Side-chain changes in a nanobody against a PRC-barrel domain-containing protein

The surface this nanobody covered on its target, a PRC-barrel domain-containing protein, was an acidic patch of loops and a short helical turn, with leucine and proline side chains among the carboxylates. All structures and effects described here were computed, and none was confirmed by experiment.

Target sequence: MRNHMKTTFGQEILTRKVVDAAGDLLGHLADFSVDMDTGDIVAILVVTESGLDPNELPWPTTDGLLAIPVEEVATIGSVIELSS

Starting nanobody: QVQLQESGGGLVQSGGSLRLSCAASRNISSFLNIGWYRQAPGNQRELVASIFSDGSTRYVDSVKGRFTISRDIAENTVYLQMNSLNPEDTAVYYCKGLIRESGRYVSYWGKGTQVTVSS

Computed backbone of the complex, before any changes:
């Protein structure tokens, strides 16, 4: 039984900065990708910093956004930190 | 202090081939990504192909099967082999390198090399 699951509204964390494991700024949270069969959030969608082409980064892109698998998110705080 | 220098551009007939070179002033293994972009007159600069630090590659659909990106780490050079060229490939081709520096991602651009494909 899970008794320490923290949740929040997606709207509360939109626009938060997204950093990699080394603390390097990637961009900001713009949206979520949702599996329409399960309702699971499968990726966060990130608008990259100006001049950073998402296609140069090792994560997939969708509609010009960086699509980071949810499994790569380490923490959601004042910034969103990736595990890699 | 990071410099990228393109070479190998020129005029070629439709159906022909060219090989572009991008020589780097530092170890190309230190880049997260090195890629080729192109810009035709009146258009935005667009990605053509790139190679990641682990050697994996990425291509846009319009060049897939015709262009091959590769690298020679010992020569500090990234290549773009362009086969089956057509007039729509006419553009200035730029080399771009992405690297991590002190808490941010930084890009370095070459000066560009002209590729012109005549019909």
């Amino acid at each position: 039984m899970r008794n320490h699951m923290k949740t929040t509204f997606g709207q509360e964390i939109l626009t938060r900065k997204v950093v990699d494991a080394a603390g390097d700024l990637l961009g900001h949270l713009a949206d979520f990708s949702v599996d329409m069969d399960t309702g699971d959030i499968v990726a966060i969608l990130v608008v990259t910093e100006s001049g950073l082409d998402p296609n140069e980064l090792p994560w997939p892109t969708t509609d010009g956004l960086l699509a980071i698998p949810v499994e790569e998110v380490a923490t959601i705080g004042s910034v969103i930190e990736l595990s890699s | 202090q990071v410099q990228l220098q393109e070479s190998g551009g020129g005029l070629v007939q439709s159906g022909g081939s060219l090989r572009l070179s991008c020589a780097a002033s530092r170890n190309i293994s230190s880049f997260l990504n090195i890629g080729w972009y192109r810009q035709a007159p009146g258009n935005q600069r667009e990605l053509v192909a790139s190679i990641f630090s682990d050697g994996s590659t990425r291509y846009v659909d319009s060049v897939k099967g015709r262009f091959t990106i590769s690298r020679d780490i010992a020569e500090n050079t990234v290549y773009l082999q362009m086969n089956s060229l057509n007039p729509e490939d006419t553009a200035v081709y730029y080399c771009k390198g992405l690297i991590r520096e002190s808490g941010r991602y930084v890009s370095y651009w070459g000066k560009g090399t002209q590729v012109t494909v005549s019909s």

Numbering runs sequentially along each chain, without an antibody scheme. At the start, the binder's CDR3 reached target Asp20 and Asp24 through Arg100 and lay against several leucines through Tyr105. Binder Asn33, Phe52 and Lys96 gathered around target Glu56.

For the S53R variant, the interface with the target was predicted to bind far better. Ser53 in CDR2 had made no lasting contact, whereas arginine formed salt bridges with target Asp20 and Asp24 and rested against Ala22. A long, positive side chain plausibly suited these neighboring acids. The pose also shifted, bringing binder Leu32 against target Asp24 and Leu52 and breaking the hydrogen bond from binder Tyr37 to target Asp53. This became the best design so far.

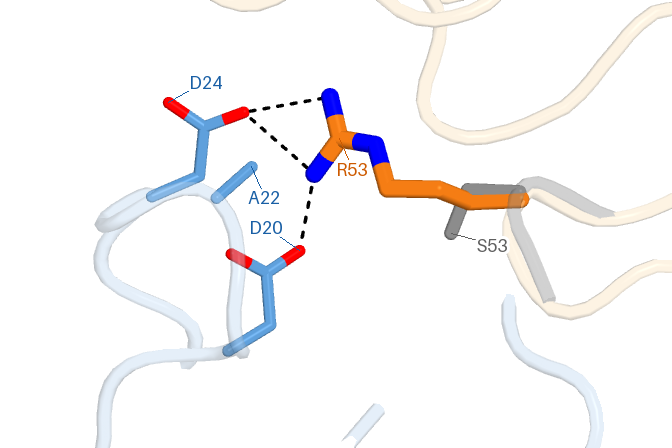
S53R near target Asp20, Ala22 and Asp24, with the old binder laid onto the new pose, the old side chain gray, the new one orange and target residues blue. These views use one predicted model apiece and draw its polar contacts as dashes; a bond that most other predictions lack is treated as absent in the text.

When the binder took on F52V/S56T, its predicted engagement was severely impaired. Phe52 had covered target Glu56, Leu57 and Pro58, while Ser56 only grazed Pro58. The variant could not be placed reliably. Valine may have been too small to replace the ring, but the substitutions were not tested separately.

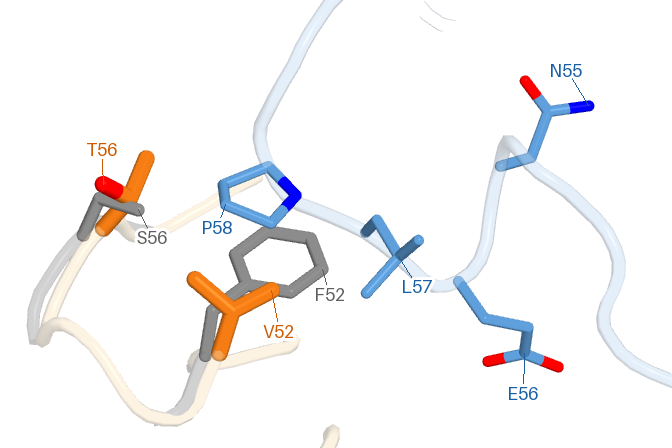
F52V/S56T laid onto the earlier pose, beside target Asn55, Glu56, Leu57 and Pro58.

Given Y105F, the variant was expected to fall far short of the best design so far. In the shifted pose, binder Tyr105 hydrogen-bonded to the backbone of target Leu25 and leaned on Leu52. Phenylalanine left no dependable binding arrangement. Since it lacks only the hydroxyl, that hydrogen bond probably mattered.

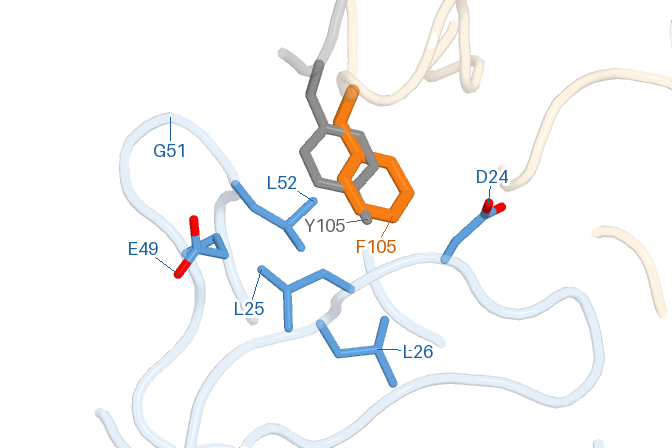
Y105F amid target Asp24, Leu25, Leu26, Glu49, Gly51 and Leu52.

With F52Y, the modelled interface bound far worse. This added a hydroxyl to the ring lying over target Glu56, Leu57 and Pro58, and the docking became uncertain. The contacts did not reveal why so small a change was costly in this background.

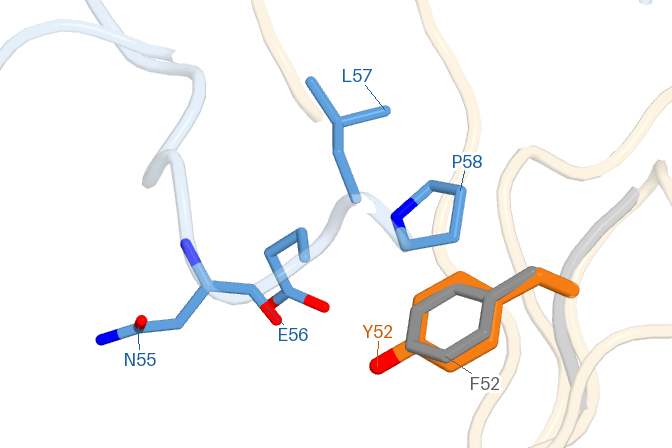
F52Y laid onto the earlier pose, near target Glu56, Leu57 and Pro58.

Introducing D54S/Y105L sharply weakened predicted engagement, and no trustworthy pose emerged. Binder Asp54 had only brushed target Pro58 and Ser84, making Tyr105 the likelier source of the loss. Leucine is hydrophobic, but its side chain cannot hydrogen-bond to the target's Leu25 backbone.

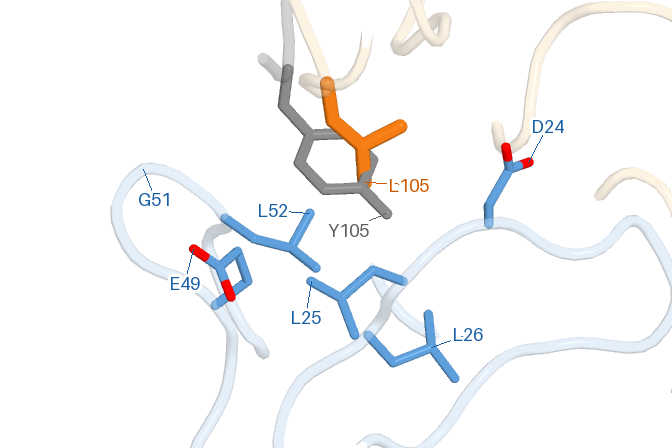
Y105L with target Leu25, Gly51 and Leu52 among the surrounding residues.

The D54S/Y105N variant was expected to trail the best design so far by a wide margin, and its placement was unresolved. Asparagine can donate hydrogen bonds, but it is probably too short to both reach target Leu25 and cover Leu52 as tyrosine did. A contribution from D54S could not be excluded.

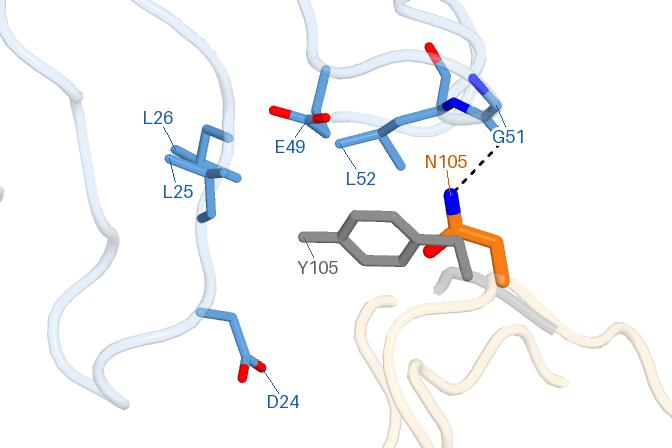
Y105N near target Asp24, Leu25 and Leu52.

For N33T, the prediction was much poorer binding. Asn33 in CDR1 had hydrogen-bonded to both the backbone and the side chain of target Glu56. With threonine, no reliable pose was found. Its shorter, branched side chain may have been unable to reproduce that grip with the rest of the binder as it then stood.

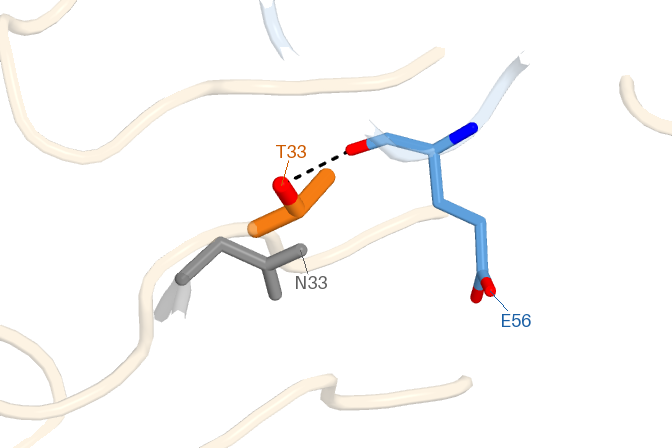
N33T next to target Glu56.

With R100V/Y105Q in the binder, computed engagement dropped steeply, leaving no credible pose. Arg100 had by then been lying against target Asp24 and Leu25, and Tyr105 against Leu52 with its hydrogen bond to Leu25. Losing a positive charge near an acid and losing the phenol ring could each have hurt.

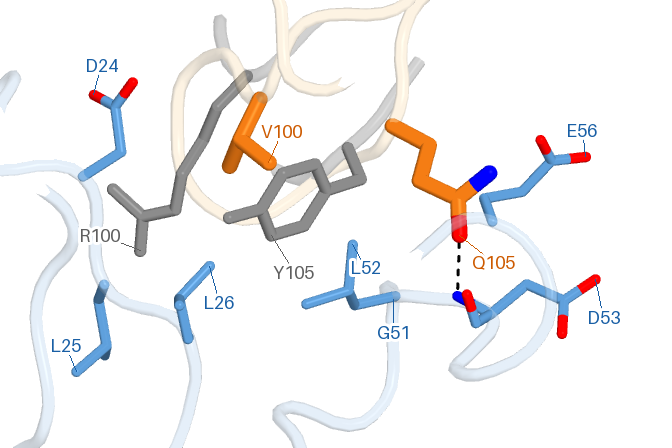
R100V/Y105Q near target Asp24, Leu25, Leu26 and Leu52.

Given R53K/D54I, the variant was expected to bind less well than the best design so far. Lysine kept the salt bridges to target Asp20 and Asp24 but lost arginine's contact with Ala22. Isoleucine settled against target Pro58 and Ser84, which Asp54 had only skimmed, while binder Asn33 lost its bond to the Glu56 side chain. Keeping the positive charge was apparently not enough, though either substitution could have been responsible.

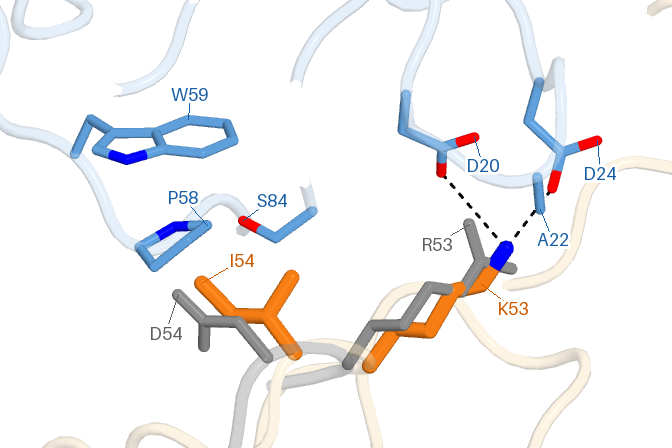
R53K/D54I with target Asp20, Ala22, Asp24, Pro58 and Ser84.

The I99G interface was predicted to bind far worse, with no dependable pose. Binder Ile99 had made no sustained contact with the target, so the contacts did not explain this. Glycine may have loosened CDR3, which held Arg100 and Tyr105 in place.

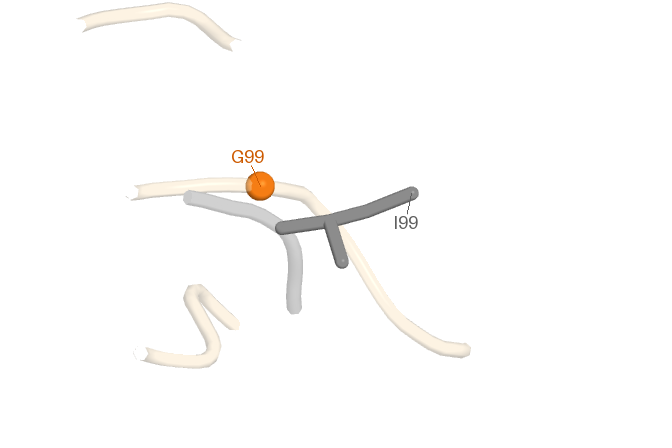
I99G, with no target residue close enough to be drawn.

When the binder took on N33S/R53S, its modelled engagement was greatly impaired. Ser33 kept the hydrogen bond to the target's Glu56 backbone but not to its side chain, and Ser53 gave up the contacts with Asp20, Ala22 and Asp24. The pose moved, restoring the bond from binder Tyr37 to target Asp53 and breaking that from Tyr105 to Leu25. This largely mirrored S53R, suggesting that removing the arginine accounted for much of the loss.

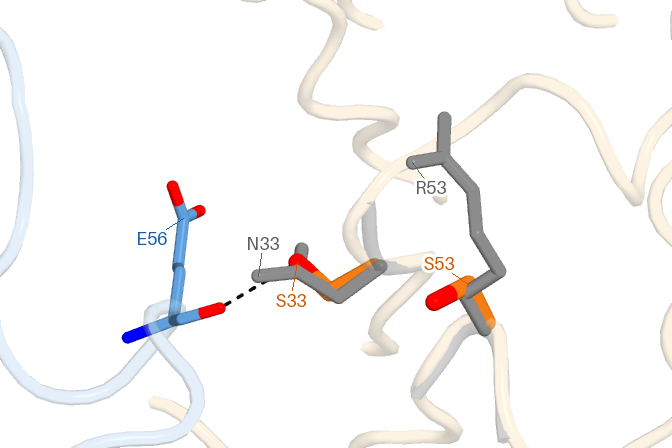
N33S/R53S near target Glu56, with the old binder laid onto the new pose.

Given S56R/S107D, the variant was expected to surpass the best design so far. Where Ser56 had just grazed target Pro58, arginine lay along Pro58 and Trp59 and formed a salt bridge with Glu72. Position 107, previously out of steady contact, now put a negative charge near target Glu56, and binder Leu32 left target Asp24 and Leu52. Arg56 looked the likelier source of the gain, although it was not tested alone. Both substitutions were carried forward.

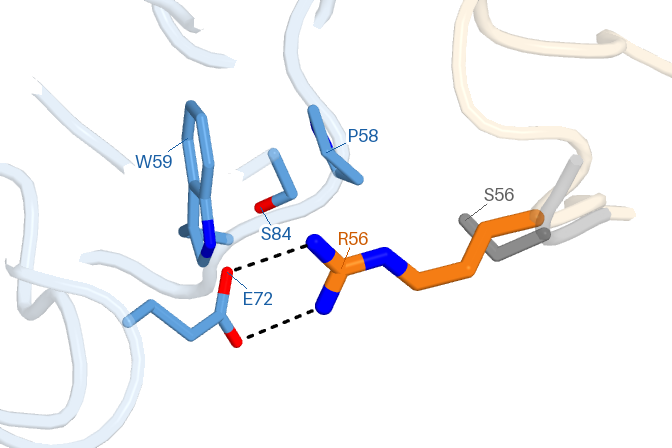
S56R beside target Pro58, Trp59, Glu72 and Ser84.

For N33Q/L98P, predicted binding was about the same. Gln33 touched target Glu56 without asparagine's hydrogen bonds, and Pro98 met Glu56 as leucine had. Binder Leu32 moved from target Leu57 to Leu26 and Leu52, Tyr105 gained contact with Glu49, and Arg100 slipped off Asp24. The gains and losses may have cancelled, and the pair was not kept.

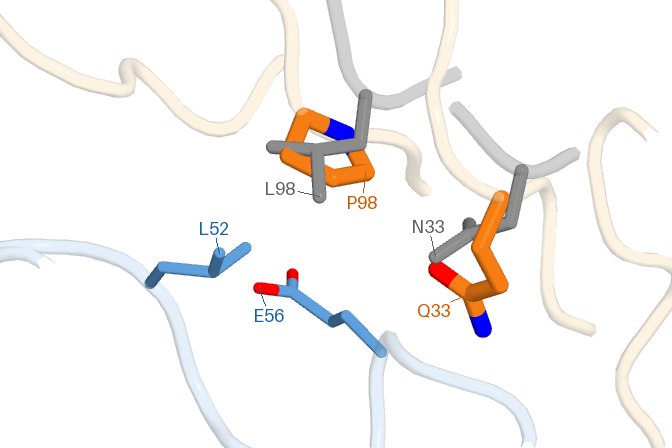
N33Q/L98P near target Leu52 and Glu56.

With Y105M, the binder's engagement was predicted to suffer badly. Methionine still touched target Leu52 but made no hydrogen bond to the Leu25 backbone. Binder Arg100 picked up a bond to that backbone, while Leu32 lost target Leu57 and Asn33 lost its bond to the Glu56 side chain. Hydrophobic contact alone again seemed a poor replacement for tyrosine.

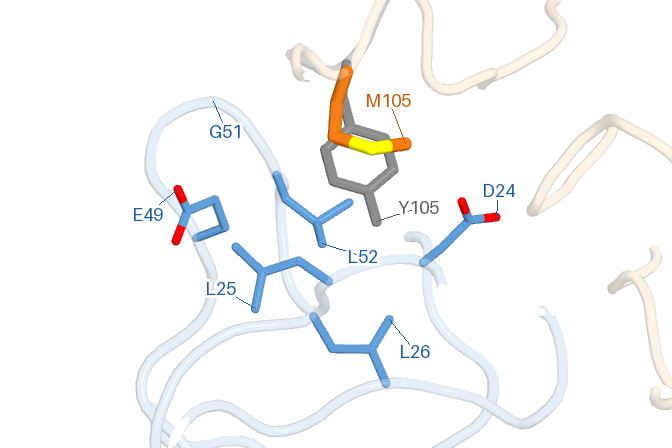
Y105M among target Leu25, Leu26, Glu49 and Leu52.

The L32M/D107N variant was expected to roughly equal the best design so far. Met32 kept leucine's contact with target Leu57 and added Asp24 and Leu26. Asn107 removed the like charge near target Glu56 and made only glancing contact. Both changes looked chemically helpful, so the contacts did not explain the flat result, and neither was retained.

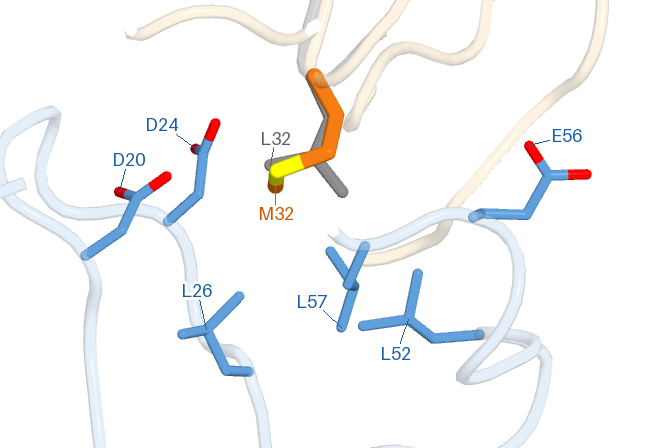
L32M near target Asp24, Leu26 and Leu57.

For the N33T/F52Y variant, the interface was predicted to bind better. Thr33 lost asparagine's backbone bond but hydrogen-bonded to and nestled against the side chain of target Glu56, which binder Tyr37 now also bonded. Tyr52 left Glu56, kept Leu57 and Pro58, added Trp59 and hydrogen-bonded to Asp20. Binder Leu32 moved from target Leu57 to Leu26 and Leu52, Leu98 left Glu56, and Arg58 lost its bond to the Asn55 backbone. Each substitution had been strongly unfavorable alone, before S56R/S107D was present. They may have needed each other, that newer background, or both. The pair was kept.

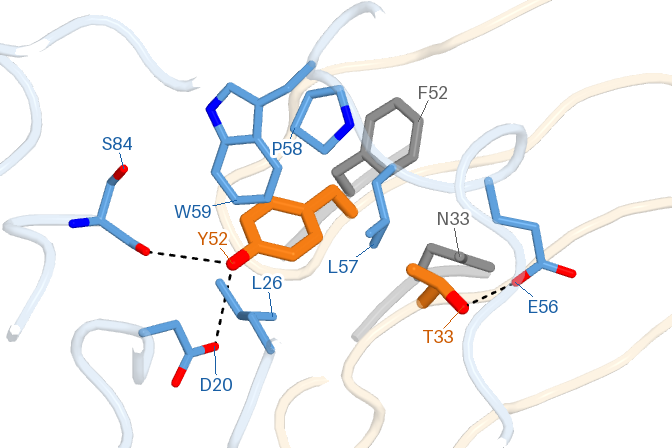
N33T/F52Y with target Asp20, Glu56, Leu57, Pro58 and Trp59.

The best design overall therefore carried N33T/F52Y/S53R/S56R/S107D. It was predicted to bind far better than the starting nanobody, with a confidently modelled interface.

Final nanobody: QVQLQESGGGLVQSGGSLRLSCAASRNISSFLTIGWYRQAPGNQRELVASIYRDGRTRYVDSVKGRFTISRDIAENTVYLQMNSLNPEDTAVYYCKGLIRESGRYVDYWGKGTQVTVSS

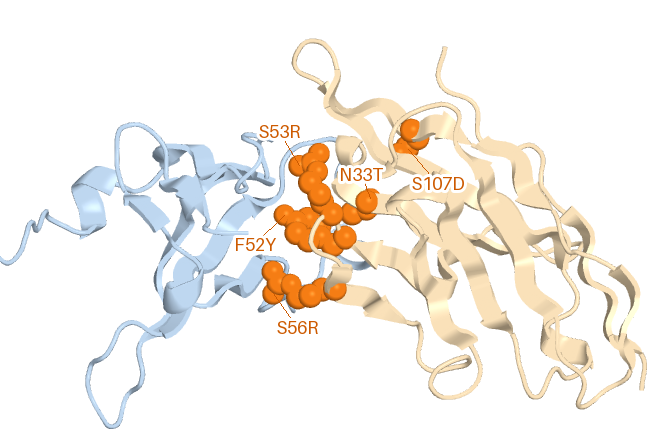
The final complex, with the target pale blue, the binder pale orange and the side chains that differ from the start as orange spheres.

For this target, the predictions favored long, positive side chains aimed at its acids. The clearest case was binder Arg53 at target Asp20 and Asp24, supported in the final model by Arg56 at Glu72, Lys96 at Glu56 and Arg100 at Glu49. They also favored tyrosines that combined nonpolar contact with a hydrogen bond: Tyr105 against target Leu52 and the Leu25 backbone, and Tyr52 over Leu57, Pro58 and Trp59 with its hydroxyl at Asp20. Target Glu56 drew hydrogen-bond donors, here binder Thr33, Tyr37 and Ser50, while Leu32 covered target Leu26 and Leu52.

The predictions argued against replacing Tyr105, shortening Arg53 or putting glycine at position 99. Thr33 and Tyr52 were favored only as a pair in the design that already had S56R/S107D, so neither should be assumed to help alone.